The target was a nitroreductase domain-containing protein from Phascolarctobacterium.

Target sequence: MNGQEYLQQLEQRLAHYYDKKPLPKAPAFVLAAELNAADEGYFIVPSLKTYSVQHNEYLYAAHFDKKLTADMASPYLQFTKDAMAALKTTTEHMSSVYALVLICEQGVEEKAIADLQKLRQHKDYCFTLKGWSDLALYLVDIPAQKLYCNKAGVKEKAIFEFAKA

Starting minibinder: SEQALLELLAEAAKRVKYIARSEEEAKEAATKFFKAYAKVNGLEFTPEEIKYLVKEGLQFLEDQFPGFLKNVGRYGDEFWERRRRKR

Folding the sequences together gives this model.
């Protein structure tokens, strides 16, 4: 499975749940998508109003023709850090995940795999009263046909796994 | 006031309901919420006041959502499954 085939598979998996979004101007991405989830409820106490709880997932995918190094990933990591800092939250916001998918046609440098798997990028909003966000980082190594992720990426790793041929 | 306490417990409850996967996690989440609430509002809760609020918050959850304490992870699991609804 080459990088283009992987991206097509990912887009098919996401089509049922995510909305495609315009690509950011920089850095160079090949896919941007967003999922917005909410639950609503009420308490059986007349003086309490109904409530809403929100979870959002922001997905960005990039493709690299050269073997990925940590330096090559850096502008993309900075983009997600800036996006997390700019996120507007309310008391209804519980959590968000920023998924960064790096599709690596020539694979990933071994040192970069080790460094990026340890990466944690987390933000609390209003001392957690407006929730938090985390970076889920996915390294798609095309030559090895392997997926690597950081700790935050483990929960949803199945979405990004290679299909069994 | 009683209304203010009720509203505070409700805010804690709606967050804990979806986050916690066990009673211990529910206590931890409620504790974190009440400490954050105090910080944002310039209040101080003693450790005993936090313990009281956590107990009342979990009782409020059980009163409002019967069976919560028997299956703490239920509401979170249901929310995350619905998040991925197929269309």
């Amino acid at each position: 499975m080459n990088g283009q085939e992987y991206l097509q598979q990912l887009e098919q998996r996401l089509a049922h749940y995510y909305d495609k979004k315009p690509l950011p101007k920089a850095p160079a991405f090949v896919l941007a998508a967003e999922l917005n989830a909410a639950d609503e409820g009420y308490f059986i106490v007349p003086s309490l109003k109904t409530y809403s709880v929100q979870h959002n997932e922001y997905l960005y995918a990039a493709h690299f023709d050269k073997k990925l190094t940590a330096d090559m990933a850096s502008p993309y990591l900075q983009f997600t850090k800036d996006a997390m800092a700019a996120l507007k939250t309310t008391t209804e916001h519980m959590s968000s995940v920023y998924a960064l998918v790096l599709i690596c046609e020539q694979g990933v440098e071994e040192k970069a795999i080790a460094d990026l798997q340890k990466l944690r990028q987390h933000k609390d909003y209003c001392f957690t009263l407006k929730g938090w966000s985390d970076l889920a980082l996915y390294l798609v190594d095309i030559p090895a046909q392997k997926l690597y992720c950081n700790k935050a990426g483990v929960k949803e790793k199945a979405i990004f796994e290679f299909a069994k041929a | 006031s009683e209304q203010a306490l009720l509203e505070l417990l409700a805010e804690a409850a709606k967050r804990v309901k979806y986050i916690a996967r066990s009673e211990e996690e529910a206590k931890e989440a409620a504790t974190k919420f009440f400490k954050a609430y105090a910080k944002v509002n310039g209040l101080e809760f003693t450790p005993e006041e936090i313990k009281y609020l956590v107990k009342e918050g979990l009782q409020f959850l059980e009163d409002q959502f019967p069976g919560f304490l028997k299956n703490v992870g239920r509401y979170g699991d249901e929310f995350w499954e619905r998040r991925r609804r197929k269309r």

All structures here were predicted, and every binding outcome was computed from them rather than measured.

## Variant 1

We began with Gln3Glu+Trp80Glu in the binder. Gln3 had hydrogen-bonded to target Ser47, while Trp80, in helix 4, lay against target His55 and Met94.

The variant came out ahead in the prediction and became the incumbent, the design carried forward. Glu3 had no steady partner, but Glu80 formed a salt bridge with target Lys155. That charge pairing may explain the gain, though neither mutation was tested alone.

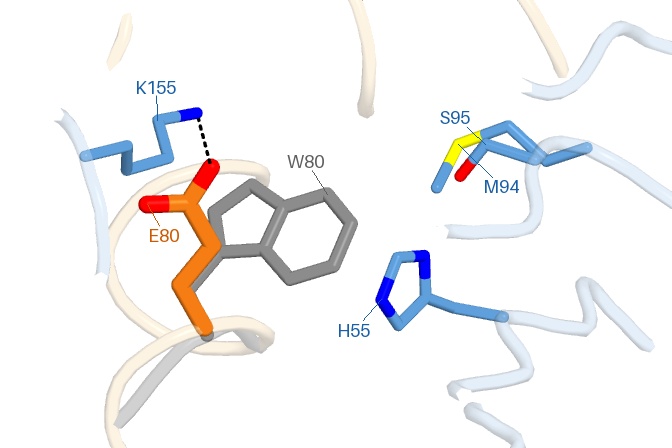
Trp80Glu, with the old side chain gray, the new one orange, and target residues including His55, Met94 and Lys155 blue. These views use one predicted model apiece and draw its polar contacts as dashes; the text follows the consensus of the predictions, so the two can differ.

## Variant 2

Next came Tyr18Asp+Lys39Trp+Arg83Leu+Arg85Gln. Tyr18 had hydrogen-bonded to target Asp39, Lys39 touched target Phe127, Arg83 paired with target Glu57, and Arg85 grazed target Tyr17.

Computed binding went down sharply. The binder could not be placed reliably, but Asp18 would plausibly repel target Asp39, and Leu83 could not form a salt bridge.

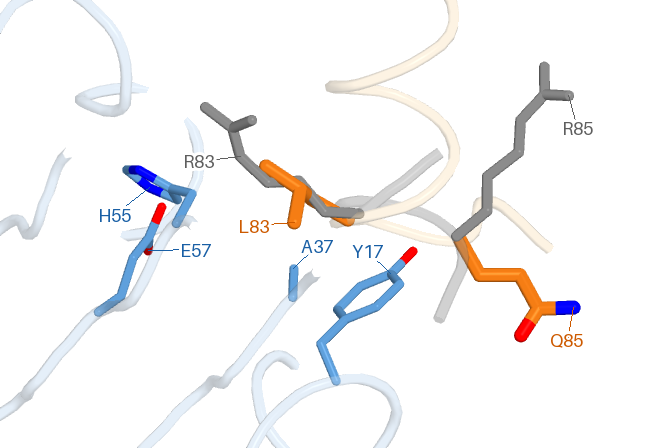
Arg83Leu+Arg85Gln with target Tyr17, Ala37, His55 and Glu57.

## Variant 3

This variant carried Arg15Tyr+Val40Glu+Gln64Asn+Lys86Arg. Arg15 and Gln64 had hydrogen-bonded to the target backbone, Val40 touched target Phe127 and Leu129, and Lys86 brushed target His16 and Tyr17.

The prediction was about level, so the incumbent stayed. Tyr15 and Asn64 still bonded to the target backbone, and Glu40 kept valine's neighbors, perhaps explaining the tolerance.

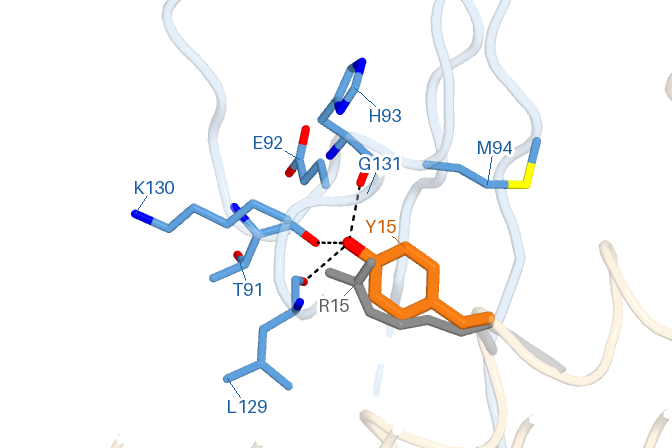
Arg15Tyr beside target Thr91, His93, Met94 and Leu129.

## Variant 4

Arg15Lys+Arg85Lys+Lys86Pro replaced the arginine bonded to the backbone of target Thr91 and Leu129, and two tail residues that skimmed target Tyr17.

It outperformed the incumbent in silico and took its place. Lys15 kept those bonds and added one to the backbone of target His93, suggesting that its compact ammonium group suited these loops. Binder Arg21 also lost a like-charge approach to target Lys155, but no single mutation could be credited.

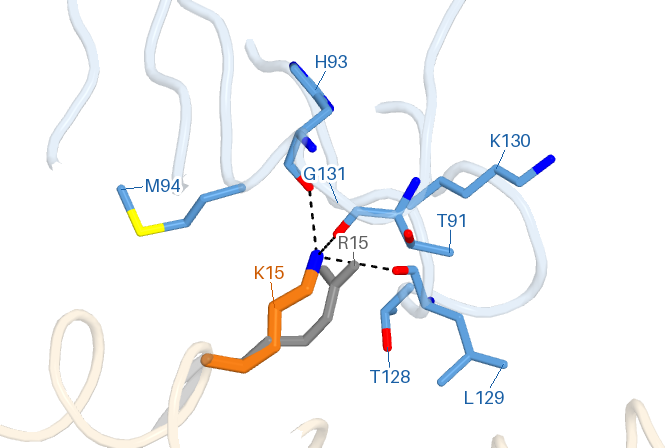
Arg15Lys among target Thr91, His93 and Leu129.

## Variant 5

Then came Glu7Gln+Glu11Leu+Phe33Leu+Glu49Val. In helix 1, Glu7 had formed a salt bridge with target Lys49, which Glu11 grazed. Phe33 rested on target Leu129, and the binder's own Glu49 had no steady target contact.

Computed binding went up, making this the incumbent. Leu11 now lay against target Thr91, Gln7 and Leu33 made only light contact, and Val49 remained unengaged. Binder Ala10 also reached target Leu48, so added nonpolar contact may have outweighed the lost salt bridge.

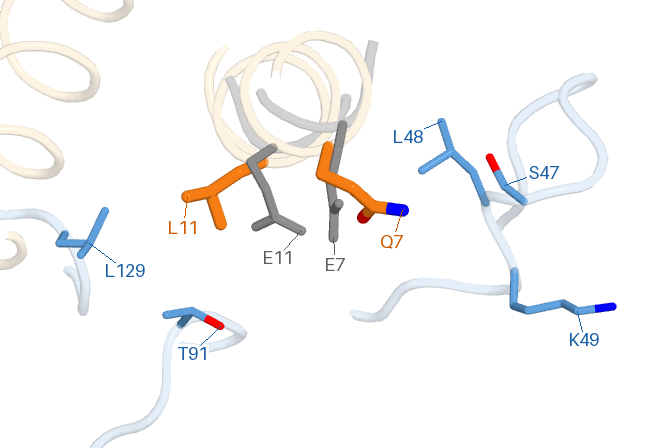
Glu7Gln+Glu11Leu with target Ser47, Leu48, Lys49 and Thr91.

## Variant 6

Gln64Asn+Lys85Arg+Pro86Arg altered helix 3 and the tail. Gln64 had contacted target Phe43 and Ile44, while Lys85 and Pro86 sat by target His16 and Tyr17.

It came out far behind in the prediction, with no dependable binding geometry. Asn64 and Arg86 had been tolerated in variant 3, which also carried Arg85, so the cause was unclear.

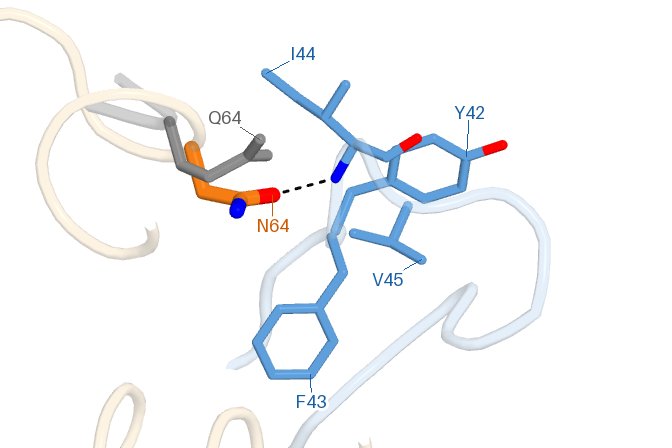
Gln64Asn beside target Phe43, Ile44 and Val45.

## Variant 7

Here the mutations were Lys15Glu+Ala36Leu+Arg84Lys. Lys15 had bonded to the target's loop backbone, Ala36 nestled against target Phe127 and Leu129, and the backbone of Arg84 bonded to target Tyr17.

They were predicted to destabilize the complex severely, and no reliable arrangement emerged. Glutamate cannot donate lysine's hydrogen bonds, and leucine may have crowded alanine's space.

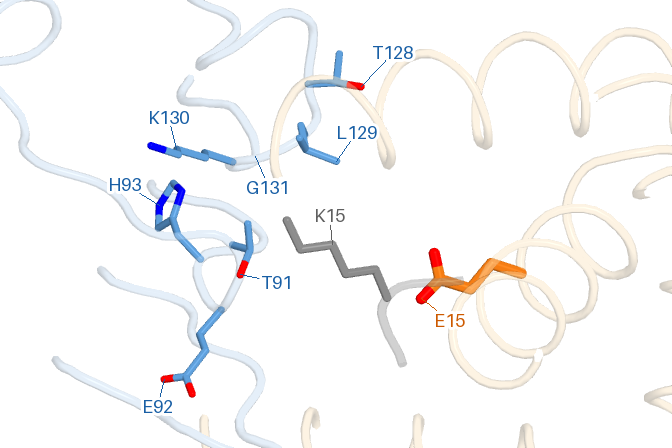
Lys15Glu, laid onto the earlier design's pose, with target Thr91, His93 and Leu129.

## Variant 8

Leu11Asn+Ile19His+Lys32Asn+Leu33Ser followed. Leu11 had touched target Thr91, Ile19 met target Met94 and Trp132, and Lys32 and Leu33 brushed the loop around target Thr128.

The variant underperformed badly in silico. Asn11 lost steady contact, His19 retained only target Trp132, and Asn32 and Ser33 stayed marginal. The polar replacements probably gave up useful hydrophobic burial.

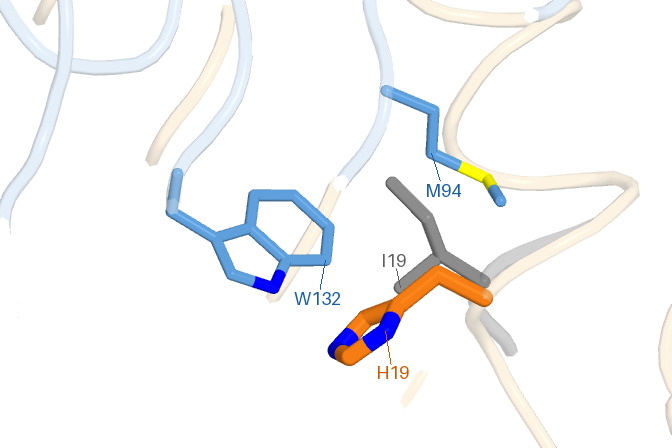
Ile19His with target Met94 and Trp132.

## Variant 9

Next was Gln7Glu+Leu33Phe+Glu80Phe. Gln7 had skimmed target Ser47 and Leu48, Leu33 grazed target Leu129, and Glu80 paired with target Lys155.

Computed binding dropped steeply. Glu7 and Phe33 recovered their earlier contacts, while Phe80 lay against target His55 and Met94, as tryptophan had. Together with variant 1, this suggested that a salt bridge served position 80 better than an aromatic ring.

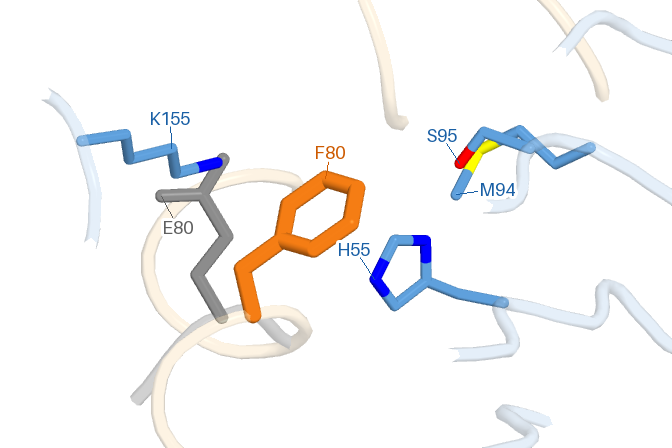
Glu80Phe with target His55, Met94 and Lys155.

## Variant 10

Lys17Val+Lys39Val+Phe60Ile changed the binder's partners for three target rings: Tyr51, Phe127 and Phe43, respectively.

The prediction put it far behind the incumbent. Val39 still touched target Phe127, but Val17 lost lysine's hydrogen bond and Ile60 had no steady contact. Those two side chains were probably too short to reach.

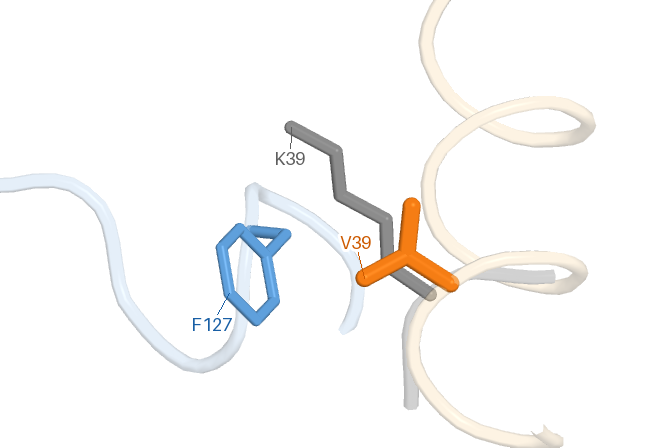
Lys39Val beside target Phe127.

## Variant 11

The pair Leu6Ser+Phe79Tyr came next. Leu6 had leaned on target Val45 and Leu48, and Phe79 sat among target Ala37, Ala38, Asp39, His55 and Met94.

Strong destabilization of the complex was predicted. Ser6 only grazed target Val45, while Tyr79 gained a hydrogen bond to the backbone of target His55 but left both alanines. The new bond apparently could not repay the lost nonpolar contact.

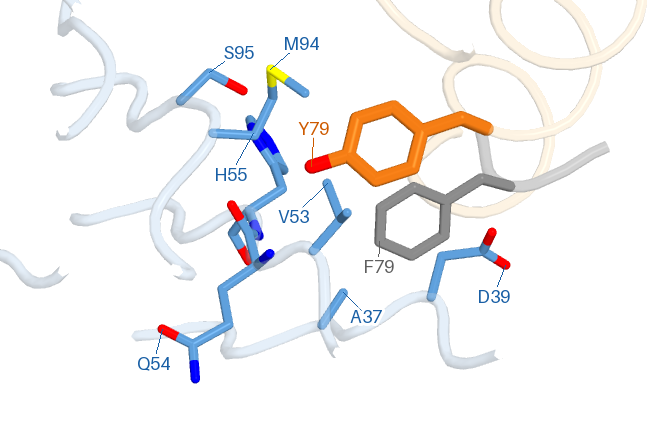
Phe79Tyr among target Ala37, Asp39, His55 and Met94.

## Variant 12

This variant combined Lys15Tyr+Leu33Pro+Arg82Tyr+Arg83Leu. Lys15 had bonded to the target backbone, Leu33 brushed target Leu129, Arg82 paired with target Asp39, and Arg83 touched target Ala37 and His55.

It underperformed heavily in silico, and its placement was uncertain. Tyr15 had been tolerated in variant 3, so proline disrupting helix 2, or the loss of both arginines, seemed likelier causes.

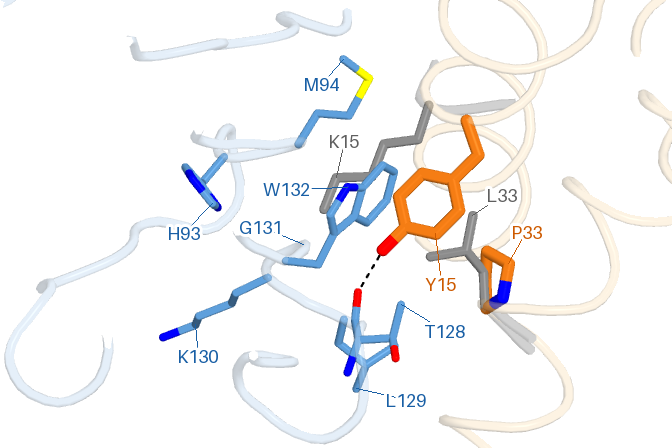
Lys15Tyr+Leu33Pro with target His93, Met94, Thr128 and Leu129.

## Variant 13

Ile19Met+Arg83Ser replaced the isoleucine against target Met94 and Trp132 and the arginine against target Ala37 and His55.

Computed binding went far down. Met19 kept both partners, whereas Ser83 made only glancing contacts. That pointed to the loss of arginine's reach, although methionine might also have fitted less well. New salt bridges from binder Arg84 did not compensate.

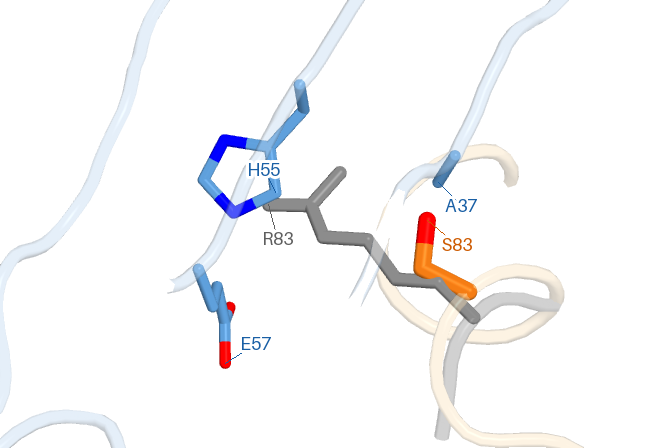
Arg83Ser with target Ala37, His55 and Glu57.

## Variant 14

Then came Ala10Trp+Lys32Thr+Phe65Trp+Phe79Leu. Ala10 and Phe65 had both met target Phe43, Lys32 skimmed target Phe127 and Thr128, and Phe79 filled the site by target His55 and Met94.

The combination was predicted to destabilize the complex greatly, and gave no trustworthy placement. Two tryptophans may have overcrowded target Phe43, while Leu79 may have underfilled its site.

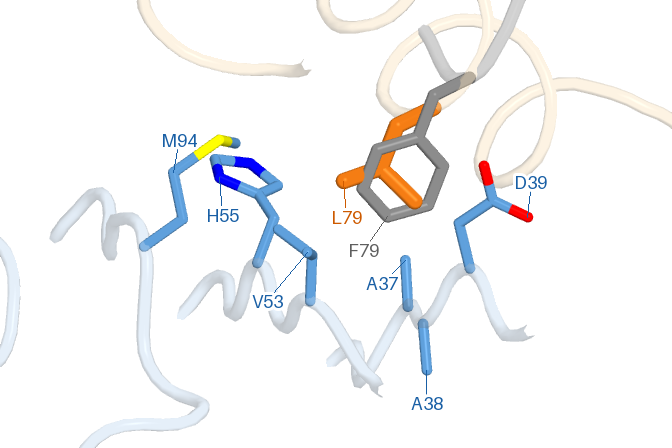
Phe79Leu among target Ala37, Asp39, His55 and Met94.

## Variant 15

The mutations here were Lys17Ala+Lys32Leu+Leu33Gln+Arg84Met. Lys17 had hydrogen-bonded to target Tyr51, Lys32 and Leu33 grazed target Thr128, and the backbone of Arg84 bonded to target Tyr17.

This set finished far behind in the prediction. Leu32 stayed marginal, Gln33 bonded to target Thr128, and Met84 rested on target Tyr17. The hydrogen bonds lost at binder positions 17 and 84 may have mattered more.

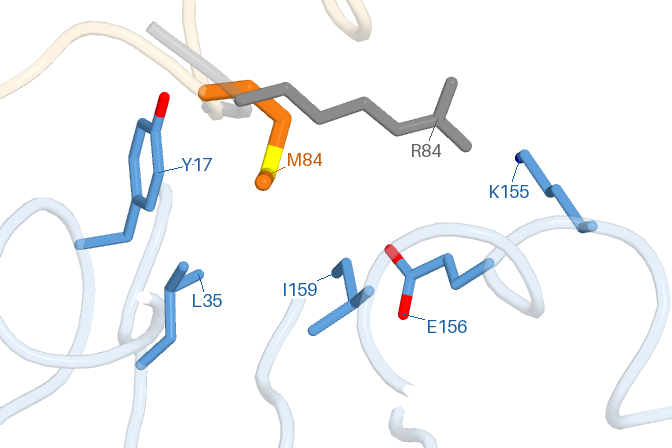
Arg84Met with target Tyr17, Leu35 and Glu156.

## Variant 16

Leu33Ala+Phe65Tyr+Glu80Gln+Arg83Glu followed. Leu33 had brushed target Leu129, Phe65 touched target Phe43, Glu80 paired with target Lys155, and Arg83 lay on target Ala37 and His55.

Computed binding fell a long way, leaving no reliable geometry to inspect. Gln80 lacked the charge for a salt bridge, and Glu83 plausibly repelled target Glu57.

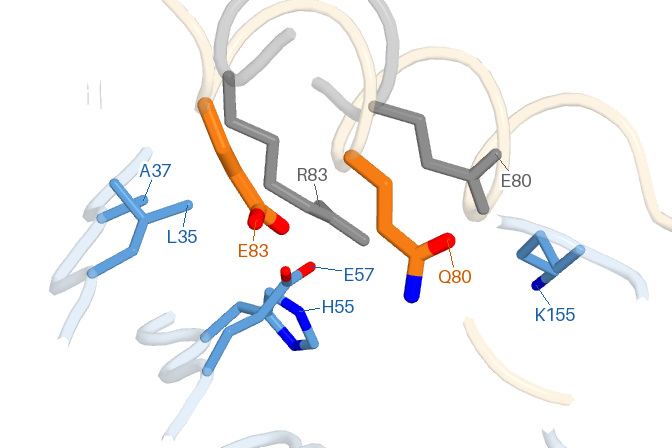
Glu80Gln+Arg83Glu with target Ala37, His55, Glu57 and Lys155.

## What the predictions favored

The best design was variant 5, far ahead of the start in the prediction. It carried Gln3Glu+Trp80Glu, Arg15Lys+Arg85Lys+Lys86Pro and Glu7Gln+Glu11Leu+Phe33Leu+Glu49Val.

Final sequence: SEEALLQLLALAAKKVKYIARSEEEAKEAATKLFKAYAKVNGLEFTPEVIKYLVKEGLQFLEDQFPGFLKNVGRYGDEFEERRRKPR

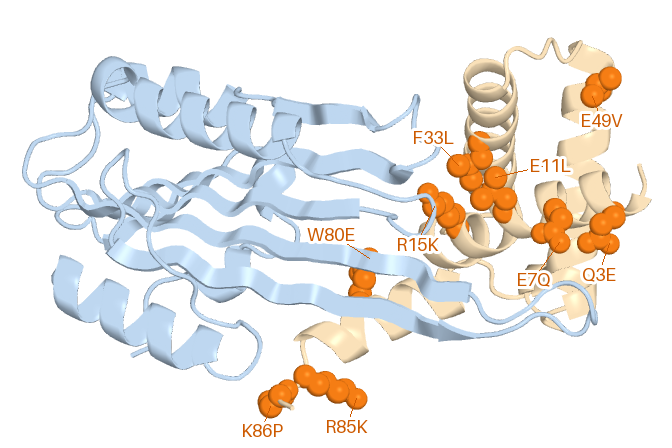
The whole final complex, with the target pale blue, the binder pale orange, and side chains that differ from the start as orange spheres.

Because mutations always came in groups, preferences at single positions remained inferences. In binder helix 1, the predictions favored nonpolar residues: Leu6 against target Val45 and Leu48, Leu11 against target Thr91, and Ile19 against target Met94 and Trp132. They also favored hydrogen-bond donors: Lys15 to the target's loop backbone, Lys17 to target Tyr51, and Tyr18 to target Asp39. Target Phe43 was best met by the binder's small Ala10 and aromatic Phe60 and Phe65, and target Phe127 and Leu129 by its small Ala36.

In helix 4, the predictions favored Phe79 between the target's strands and Met94, acidic Glu80 opposite target Lys155, basic Arg82 opposite target Asp39, and long, basic Arg83 across target Ala37 and His55. They disfavored variants that put acids at binder positions 15, 18 or 83, added bulk at 10 or 36, shortened 17 or 83, or made the nonpolar contacts of helix 1 polar.